# Editing a minibinder against a Pseudoalteromonas xiamenensis rhodanese domain-containing protein

Target sequence: MDQIKFYESKLAFEMDAWDLHEAMKAGQDVVVLDVRQTPSFNKKHIDGAVSYPHKNITAENLADFNQNTLYVTYCDGLGCNAATNGALKMAKLGLNVKETHRWIELVE

Starting binder: SVAADLRLLRETPLSKDEVVAVVKRMGRRLAAGTSPAVAREIVGIFDDFAPKVEKAYNESGNSAFEQRLAVSKLESLTLRANVIKLKAQ

Co-folded model of the target and the binder:
């Protein structure tokens, strides 16, 4: 894989927090998945996110997910591989998915 | 248009709606194929305008969180513009 192609792809499939927040405010068809463990979600999370631990991302569990919806995964921030693992699983199921970062770090 | 947006950001005061519109236009201008000249114009102003963005969000009754998101977006645009400059060298 060409390094330029890798980083271009990374930019295409990541969504920054401001863009995500604006998309949600505009009522776009976007679902944010908190792929951390549920206790972490209960302590604090991105407003409007759904608790969906990455271990639960399977073909069986996601069978009814809408293929036209944009799904956005996040975890505790940079270096947290759960968001990438969750996004990869969803992409393999044919779903539209991106990762987001930094929003959970900005929640007080 | 970039020069006009940069001039608008310099000439205070800005409403939150004006800030949002400018940030979205700058984001679109930094998409694939953007010239290094445009990128250089954007790079030079983030530090000068972050407080103005924060003030506009605060005066519109937005939360401190929303203000930090907007400032964070300006940081992201500046970093993106620097990458475009480096690719052109």
């Amino acid at each position: 894989m060409d390094q330029i192609k890798f980083y271009e792809s990374k930019l295409a499939f990541e969504m920054d927090a401001w863009d995500l927040h604006e998309a949600m405010k505009a009522g776009q068809d976007v679902v944010v998945l908190d792929v951390r463990q549920t206790p972490s979600f209960n302590k604090k999370h991105i407003d409007g996110a759904v608790s969906y631990p990455h271990k639960n991302i399977t073909a069986e569990n996601l069978a009814d997910f809408n293929q036209n919806t944009l799904y956005v995964t996040y975890c505790d921030g940079l270096g947290c591989n759960a968001a990438t693992n969750g996004a990869l699983k969803m992409a393999k199921l044919g779903l539209n998915v991106k990762e987001t970062h930094r929003w959970i770090e900005l929640v007080e | 248009s970039v020069a006009a947006d940069l001039r608008l950001l310099r000439e205070t005061p800005l409403s939150k709606d004006e800030v949002v519109a400018v940030v979205k236009r700058m984001g679109r201008r930094l998409a694939a194929g953007t010239s290094p000249a445009v990128a250089r114009e954007i790079v030079g102003i983030f530090d000068d305008f972050a407080p103005k963005v924060e003030k506009a969000y605060n005066e519109s009754g937005n939360s401190a969180f929303e203000q930090r998101l907007a400032v964070s977006k300006l940081e992201s645009l500046t970093l993106r513009a620097n990458v475009i400059k480096l690719k052109a060298q």

All structures and changes in binding described here are predicted, not measured.

## K to I at position 16, E to N at position 66, L to D at position 69, R to V at position 80

Problem: How does this variant compare with the starting binder?

Solution: It underperforms in silico and has no reliable pose. Binder L69, in helix 4, originally rests against target A17, W18, H21 and L106. A short, charged aspartate probably suits that largely nonpolar patch poorly, though the other edits may contribute.

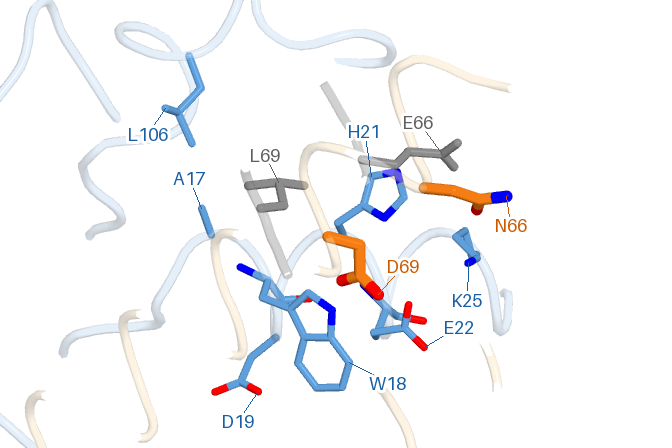
L to D at position 69 and E to N at position 66, overlaid on the earlier pose near target W18 and H21, with old side chains gray, new ones orange and target residues blue. These views use one predicted model apiece and draw its polar contacts as dashes; the text follows the consensus of the predictions, so the two can differ.

## R to E at position 29, D to N at position 47, E to D at position 54, Y to F at position 57

Problem: What follows from these edits in helices 2 and 3?

Solution: The variant is expected to be a weaker binder than the start, and its placement is uncertain. Of the original residues, only Y57 steadily contacts the target, hydrogen bonding to its W18. Phenylalanine lacks the necessary hydroxyl, which may explain the loss.

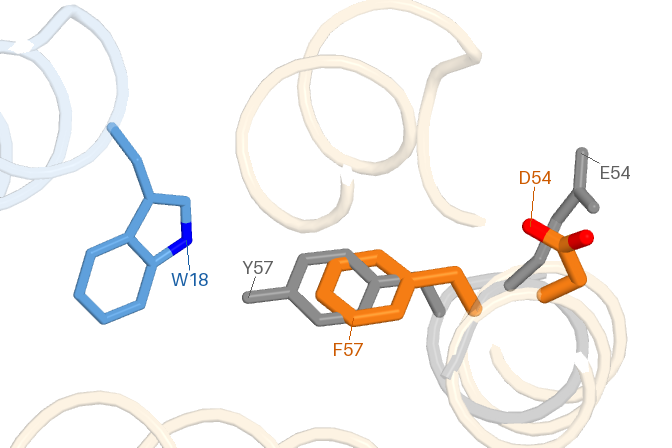
Y to F at position 57 and E to D at position 54, overlaid on the earlier pose near target W18.

## L to D at position 30, L to R at position 69, A to V at position 70, S to T at position 76

Problem: How does the starting binder respond to these edits?

Solution: The variant outperforms it in silico by a wide margin and becomes the best design so far, carrying all four edits forward. Binder R69 keeps leucine's contacts with target W18, H21 and L106, while its charged tip adds a hydrogen bond to the W18 backbone and a salt bridge to E22. The larger V70 presses against target W18, T76 hydrogen bonds to target D16, and D30 makes no steady contact.

The pose shifts, so binder F49 and A56 meet target W18 in place of V20 and V23. No single edit can claim the gain.

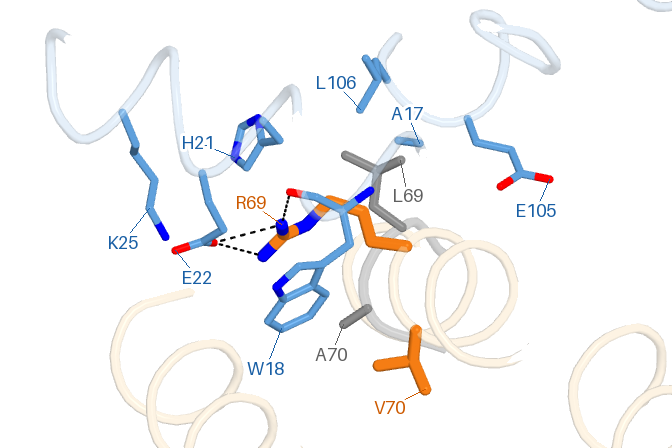
L to R at position 69 and A to V at position 70, near target W18, H21 and E22.

## E to W at position 66, R to H at position 68, R to T at position 69, T to Y at position 76

Problem: Does this reworking of helix 4 help?

Solution: It is expected to give a much weaker binder than the best design so far, with no dependable pose. Threonine at 69 probably lacks arginine's reach across target W18 and H21, and tyrosine at 76 may be too bulky to preserve the hydrogen bond to target D16.

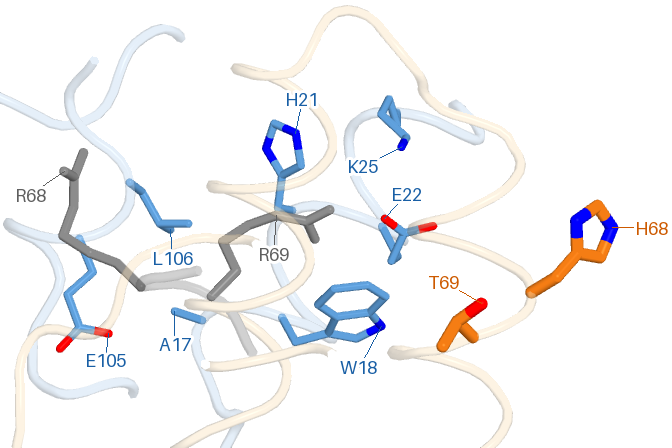
R to T at position 69 and R to H at position 68, overlaid on the earlier pose near target H21 and E105.

## R to V at position 68, E to H at position 75

Problem: What happens when helix 4 loses two charges?

Solution: The variant underperforms badly in silico and cannot be placed reliably. Binder R68 previously lies against target E105, and E75 pairs with target R102. Losing these complementary charges is a plausible cause.

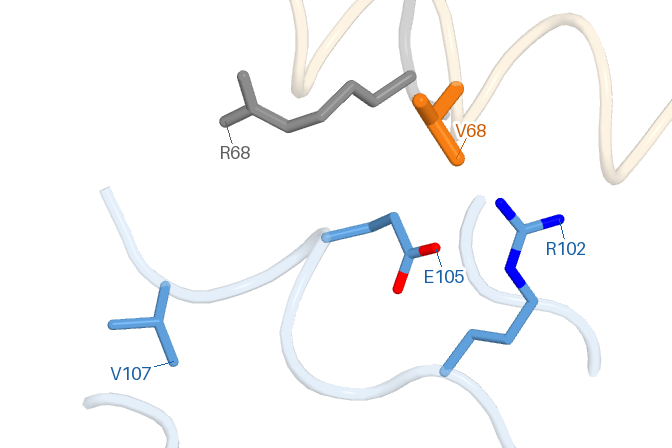
R to V at position 68, near target R102, E105 and V107.

## F to W at position 49, S to F at position 72, L to S at position 79, R to K at position 80

Problem: How do these changes in side-chain size fare?

Solution: A much weaker binder is expected, with no settled pose. The small binder S72 hydrogen bonds to the backbone of target A17, where phenylalanine could crowd the interface. Serine at 79 also removes nonpolar surface facing target L11.

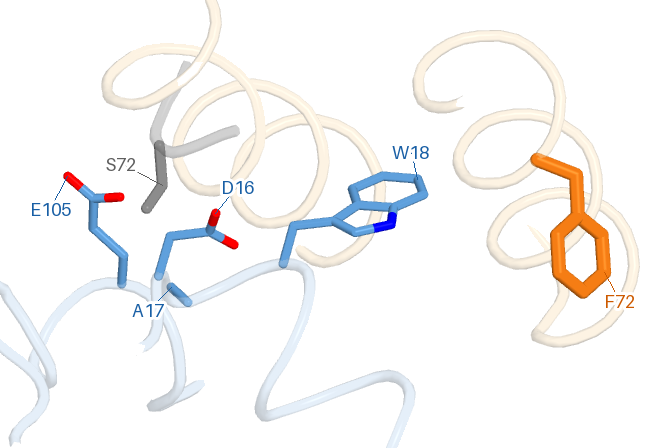
S to F at position 72, overlaid on the earlier pose near target A17.

## N to A at position 62, K to H at position 73

Problem: What do a loop edit and a helix 4 edit do together?

Solution: They make the variant underperform sharply in silico. Binder K73 forms salt bridges with target D16 and D19, whereas the shorter, mostly neutral histidine offers a hydrogen bond to D16 and no bridge. That probably matters more than losing the faint contact between binder N62 and target E108.

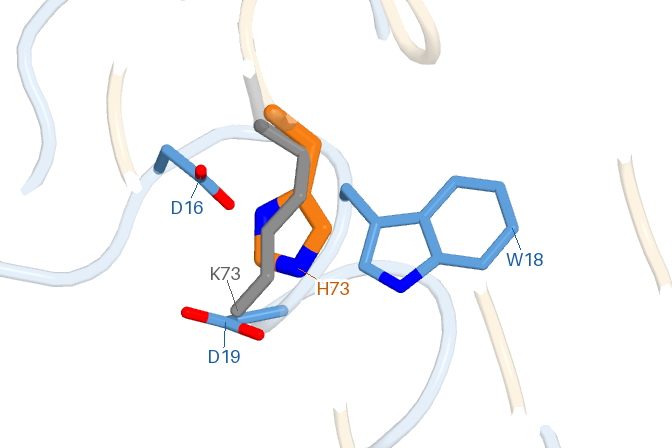
K to H at position 73, near target D16, W18 and D19.

## F to I at position 49, V to T at position 53

Problem: How does helix 3 take these edits?

Solution: The variant is expected to be a far weaker binder, and its pose is unresolved. Binder F49 rests on target W18, which V53 only grazes. Losing the aromatic ring and adding a polar group nearby may undermine this hydrophobic contact.

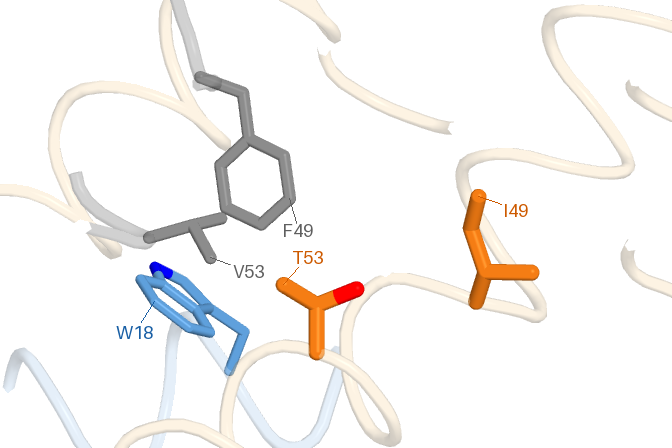
F to I at position 49 and V to T at position 53, overlaid on the earlier pose near target W18.

## R to L at position 10, E to I at position 59

Problem: What if charges in helices 1 and 3 become hydrophobic?

Solution: The variant performs about the same in silico, and neither edit is kept. Binder L10 removes a like-charge encounter with target R102, while I59 gives up a salt bridge to target K25. The effects may cancel, or both may be small.

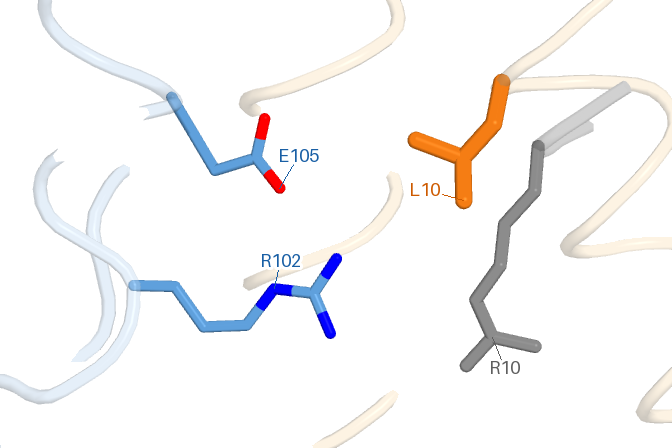
R to L at position 10, near target R102 and E105.

## V to F at position 53, V to K at position 83

Problem: What comes of enlarging two valines?

Solution: The variant is expected to be a much weaker binder. Both valines make only glancing contacts, whereas binder F53 lies against target W18 and K83 forms a salt bridge with target E8. Binder K73 and K87 lose some packing, but the contacts do not explain so large a drop.

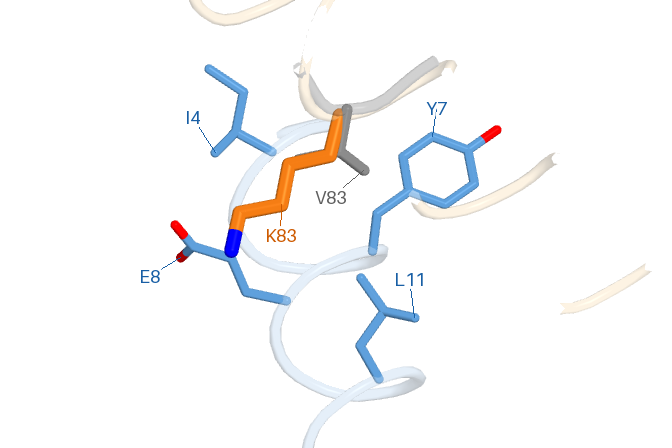
V to K at position 83, near target I4, Y7, E8 and L11.

## K to L at position 73, E to K at position 75

Problem: How does this change in helix 4's charges fare?

Solution: It underperforms heavily in silico, leaving no trustworthy pose. Leucine cannot replace the salt bridges from binder K73 to target D16 and D19, and lysine at 75 would face the positive target R102. Either mismatch could be responsible.

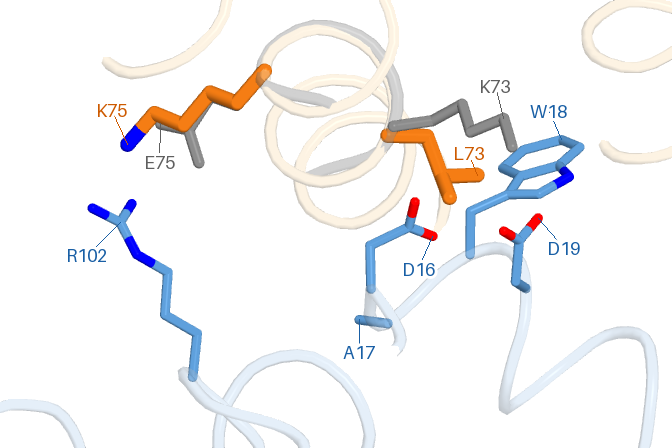
K to L at position 73 and E to K at position 75, overlaid on the earlier pose near target D16, D19 and R102.

## E to L at position 75, L to Y at position 79

Problem: What do a leucine and a tyrosine bring to helix 4?

Solution: The expected result is a weaker binder. Binder Y79 extends the contact from target L11 to Y7 and K10, but L75 touches target R102 without glutamate's salt bridge. The extra surface may not repay the lost charge pair.

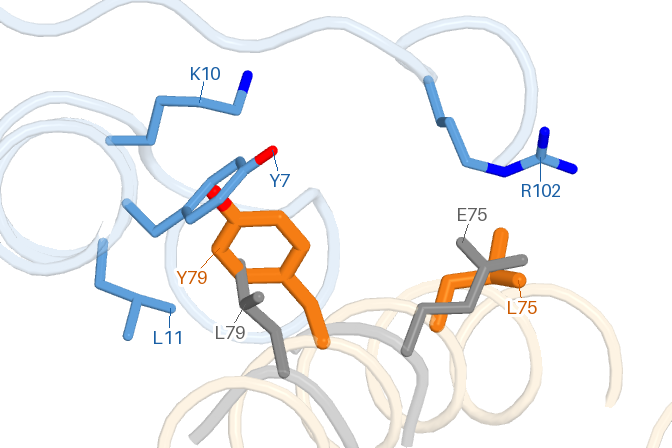
L to Y at position 79 and E to L at position 75, near target Y7, L11 and R102.

## F to L at position 65, E to D at position 75, V to Y at position 83, L to A at position 86

Problem: How do edits spread along helix 4 compare?

Solution: The variant underperforms in silico. Binder D75 retains the bridge to target R102, and Y83 gains packing and a hydrogen bond to target E8. However, L65 loses target H21 and L106, and A86 hardly reaches target I4. These smaller side chains may outweigh the gains.

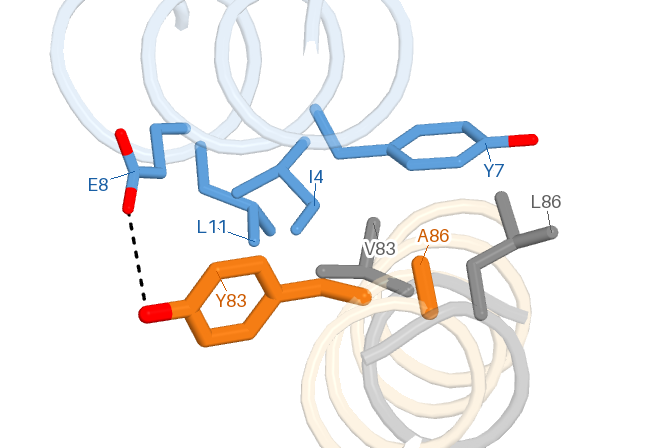
V to Y at position 83 and L to A at position 86, near target I4, Y7, E8 and L11.

## E to K at position 59, V to S at position 70

Problem: What do a charge reversal and a smaller side chain change?

Solution: Predicted binding is essentially unchanged, and the edits are dropped. Binder K59 loses the bridge to target K25, suggesting that it is dispensable. S70 only brushes target W18, but binder V53 now rests on that ring and may compensate.

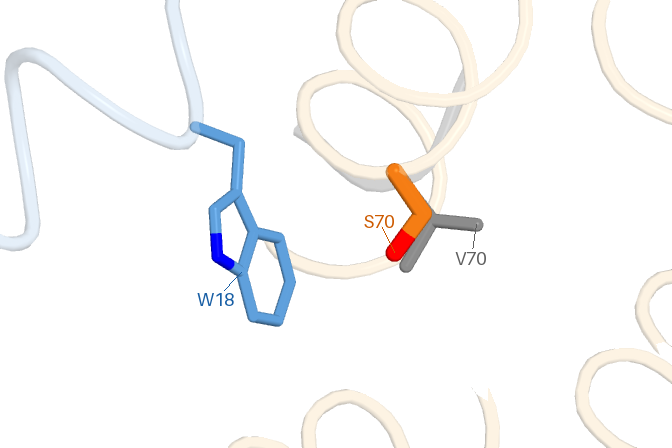
V to S at position 70, near target W18.

## R to L at position 10, R to F at position 69, K to Y at position 73, V to A at position 83

Problem: What happens when three positive residues and a valine are replaced?

Solution: A far weaker binder is expected, with no convincing pose. Rings at 69 and 73 cannot reproduce the salt bridges to target E22, D16 and D19, and may crowd target W18. Binder L10 appears earlier in a neutral variant, making it a less likely cause.

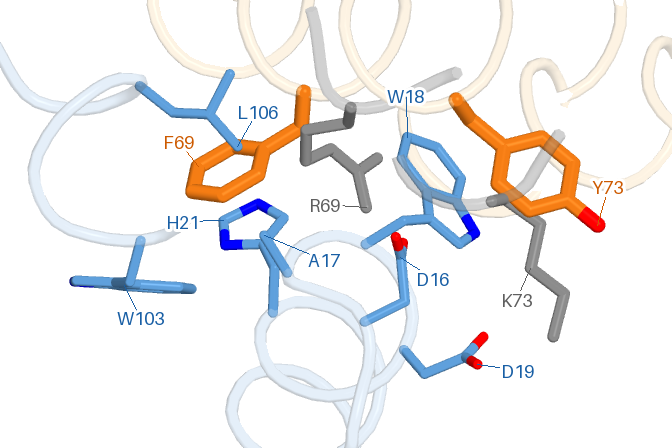
R to F at position 69 and K to Y at position 73, overlaid on the earlier pose near target W18, D19 and H21.

## F to M at position 49, K to L at position 52, E to R at position 59, R to Y at position 68

Problem: How do these edits across helices 3 and 4 fare?

Solution: They underperform in silico. Binder M49 only skims target W18, where phenylalanine sits firmly, and R59 puts a positive charge near target K25. Both may contribute, since L52 and Y68 largely preserve the old contacts.

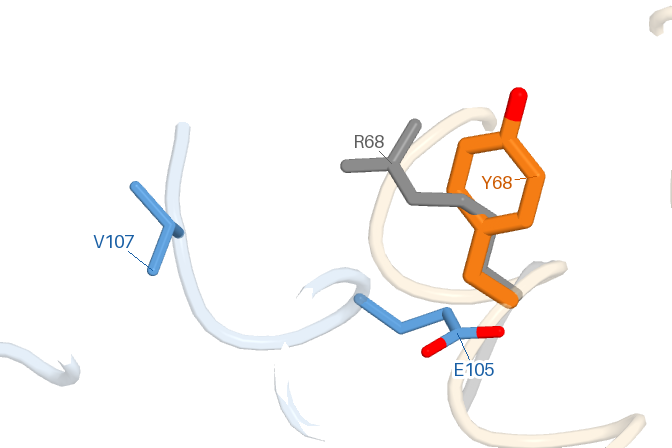
R to Y at position 68, near target E105 and V107.

## F to K at position 65, E to L at position 66

Problem: What follows from editing these neighbors in helix 4?

Solution: The variant is expected to be a stronger binder and becomes the best design so far, keeping both edits. Binder K65 gives up phenylalanine's contacts with target H21, L106 and E108, while L66 remains at the edge of target W18. Binder R69 gains target A17 but loses its backbone hydrogen bond and its bridge to target E22. The contacts do not readily explain the improvement.

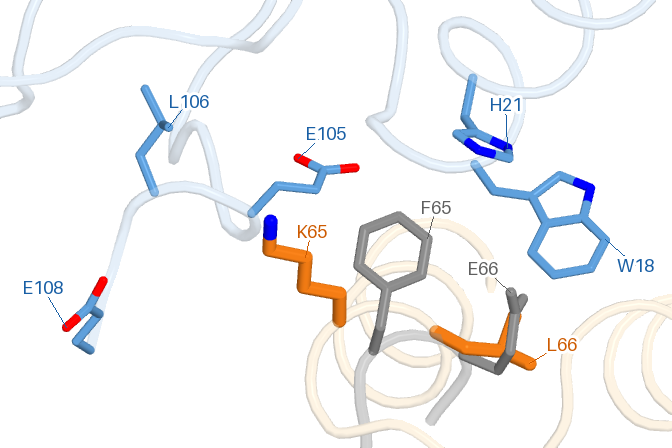
F to K at position 65 and E to L at position 66, near target W18, H21 and L106.

## F to L at position 49, L to F at position 79

Problem: What if a phenylalanine and a leucine trade places?

Solution: The variant greatly underperforms the new best design so far in silico. The pose changes: binder L49 leaves target W18, and F79 meets target V31, L33, V50, Y52 and F65 instead of Y7, K10 and L11. The swap appears to disfavor the original site.

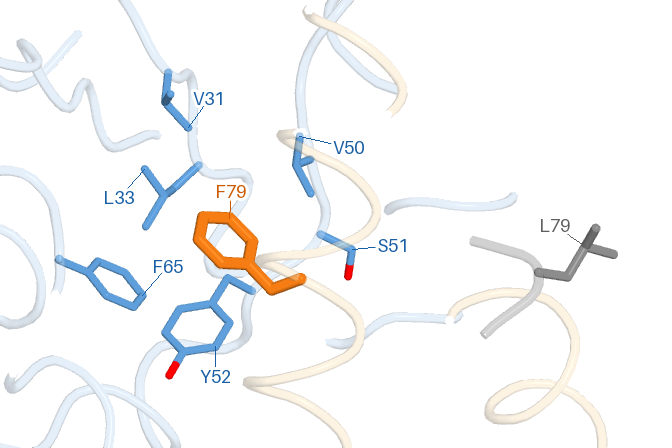
L to F at position 79, with the old binder overlaid on the new pose near target V31, L33 and Y52.

## L to Q at position 66, R to Y at position 69, R to W at position 80, L to F at position 86

Problem: How does helix 4 fare with a glutamine and three aromatics?

Solution: The variant is expected to be a much weaker binder and has no reliable pose. Rigid rings may fit poorly where binder R69 meets target A17, W18 and H21, R80 meets target L11, and L86 meets target I4.

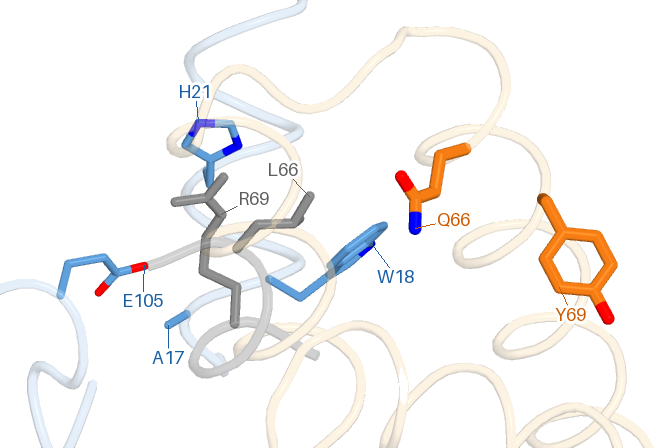
R to Y at position 69 and L to Q at position 66, overlaid on the earlier pose near target W18 and H21.

## The final design

The overall best carries D30, K65, L66, R69, V70 and T76. It far outperforms the start in silico, and its interface is confidently predicted.

Final sequence: SVAADLRLLRETPLSKDEVVAVVKRMGRRDAAGTSPAVAREIVGIFDDFAPKVEKAYNESGNSAKLQRRVVSKLETLTLRANVIKLKAQ

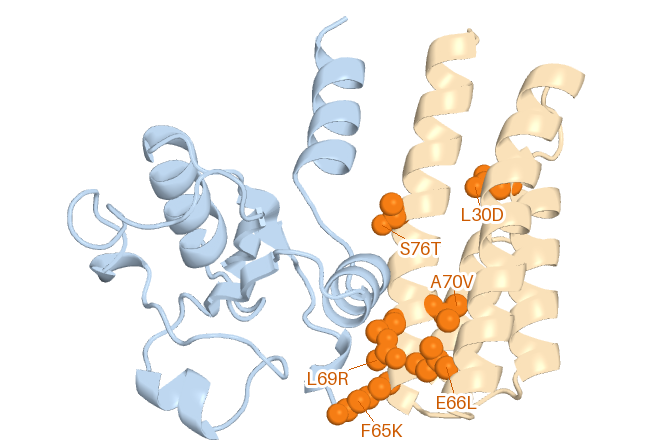
The final complex, with the target pale blue, the binder pale orange and side chains that differ from the start as orange spheres.

## What this target wants from a binder

The predictions favor surrounding target W18 with an aromatic F49, compact A56 and V70, and the long, flexible R69 and K73. They also favor a positive charge at binder position 73 for target D16 and D19, and small hydroxyl-bearing residues at 72 and 76 for the target's A17 backbone and D16.

Farther along helix 4, they favor leucines at 79 and 86 against target L11 and I4, with R80 beside target L11 and K87 pairing with target E8. The bridge from binder E59 to target K25 appears optional.

Variants that replace binder F49, R69, K73, E75 or R80 consistently fare worse in silico, as do those adding rings at 72, 76 or 79. These edits always come with others, so their individual costs remain uncertain. The predictions favor avoiding them, and do not reliably reward bulk that simply adds contacts.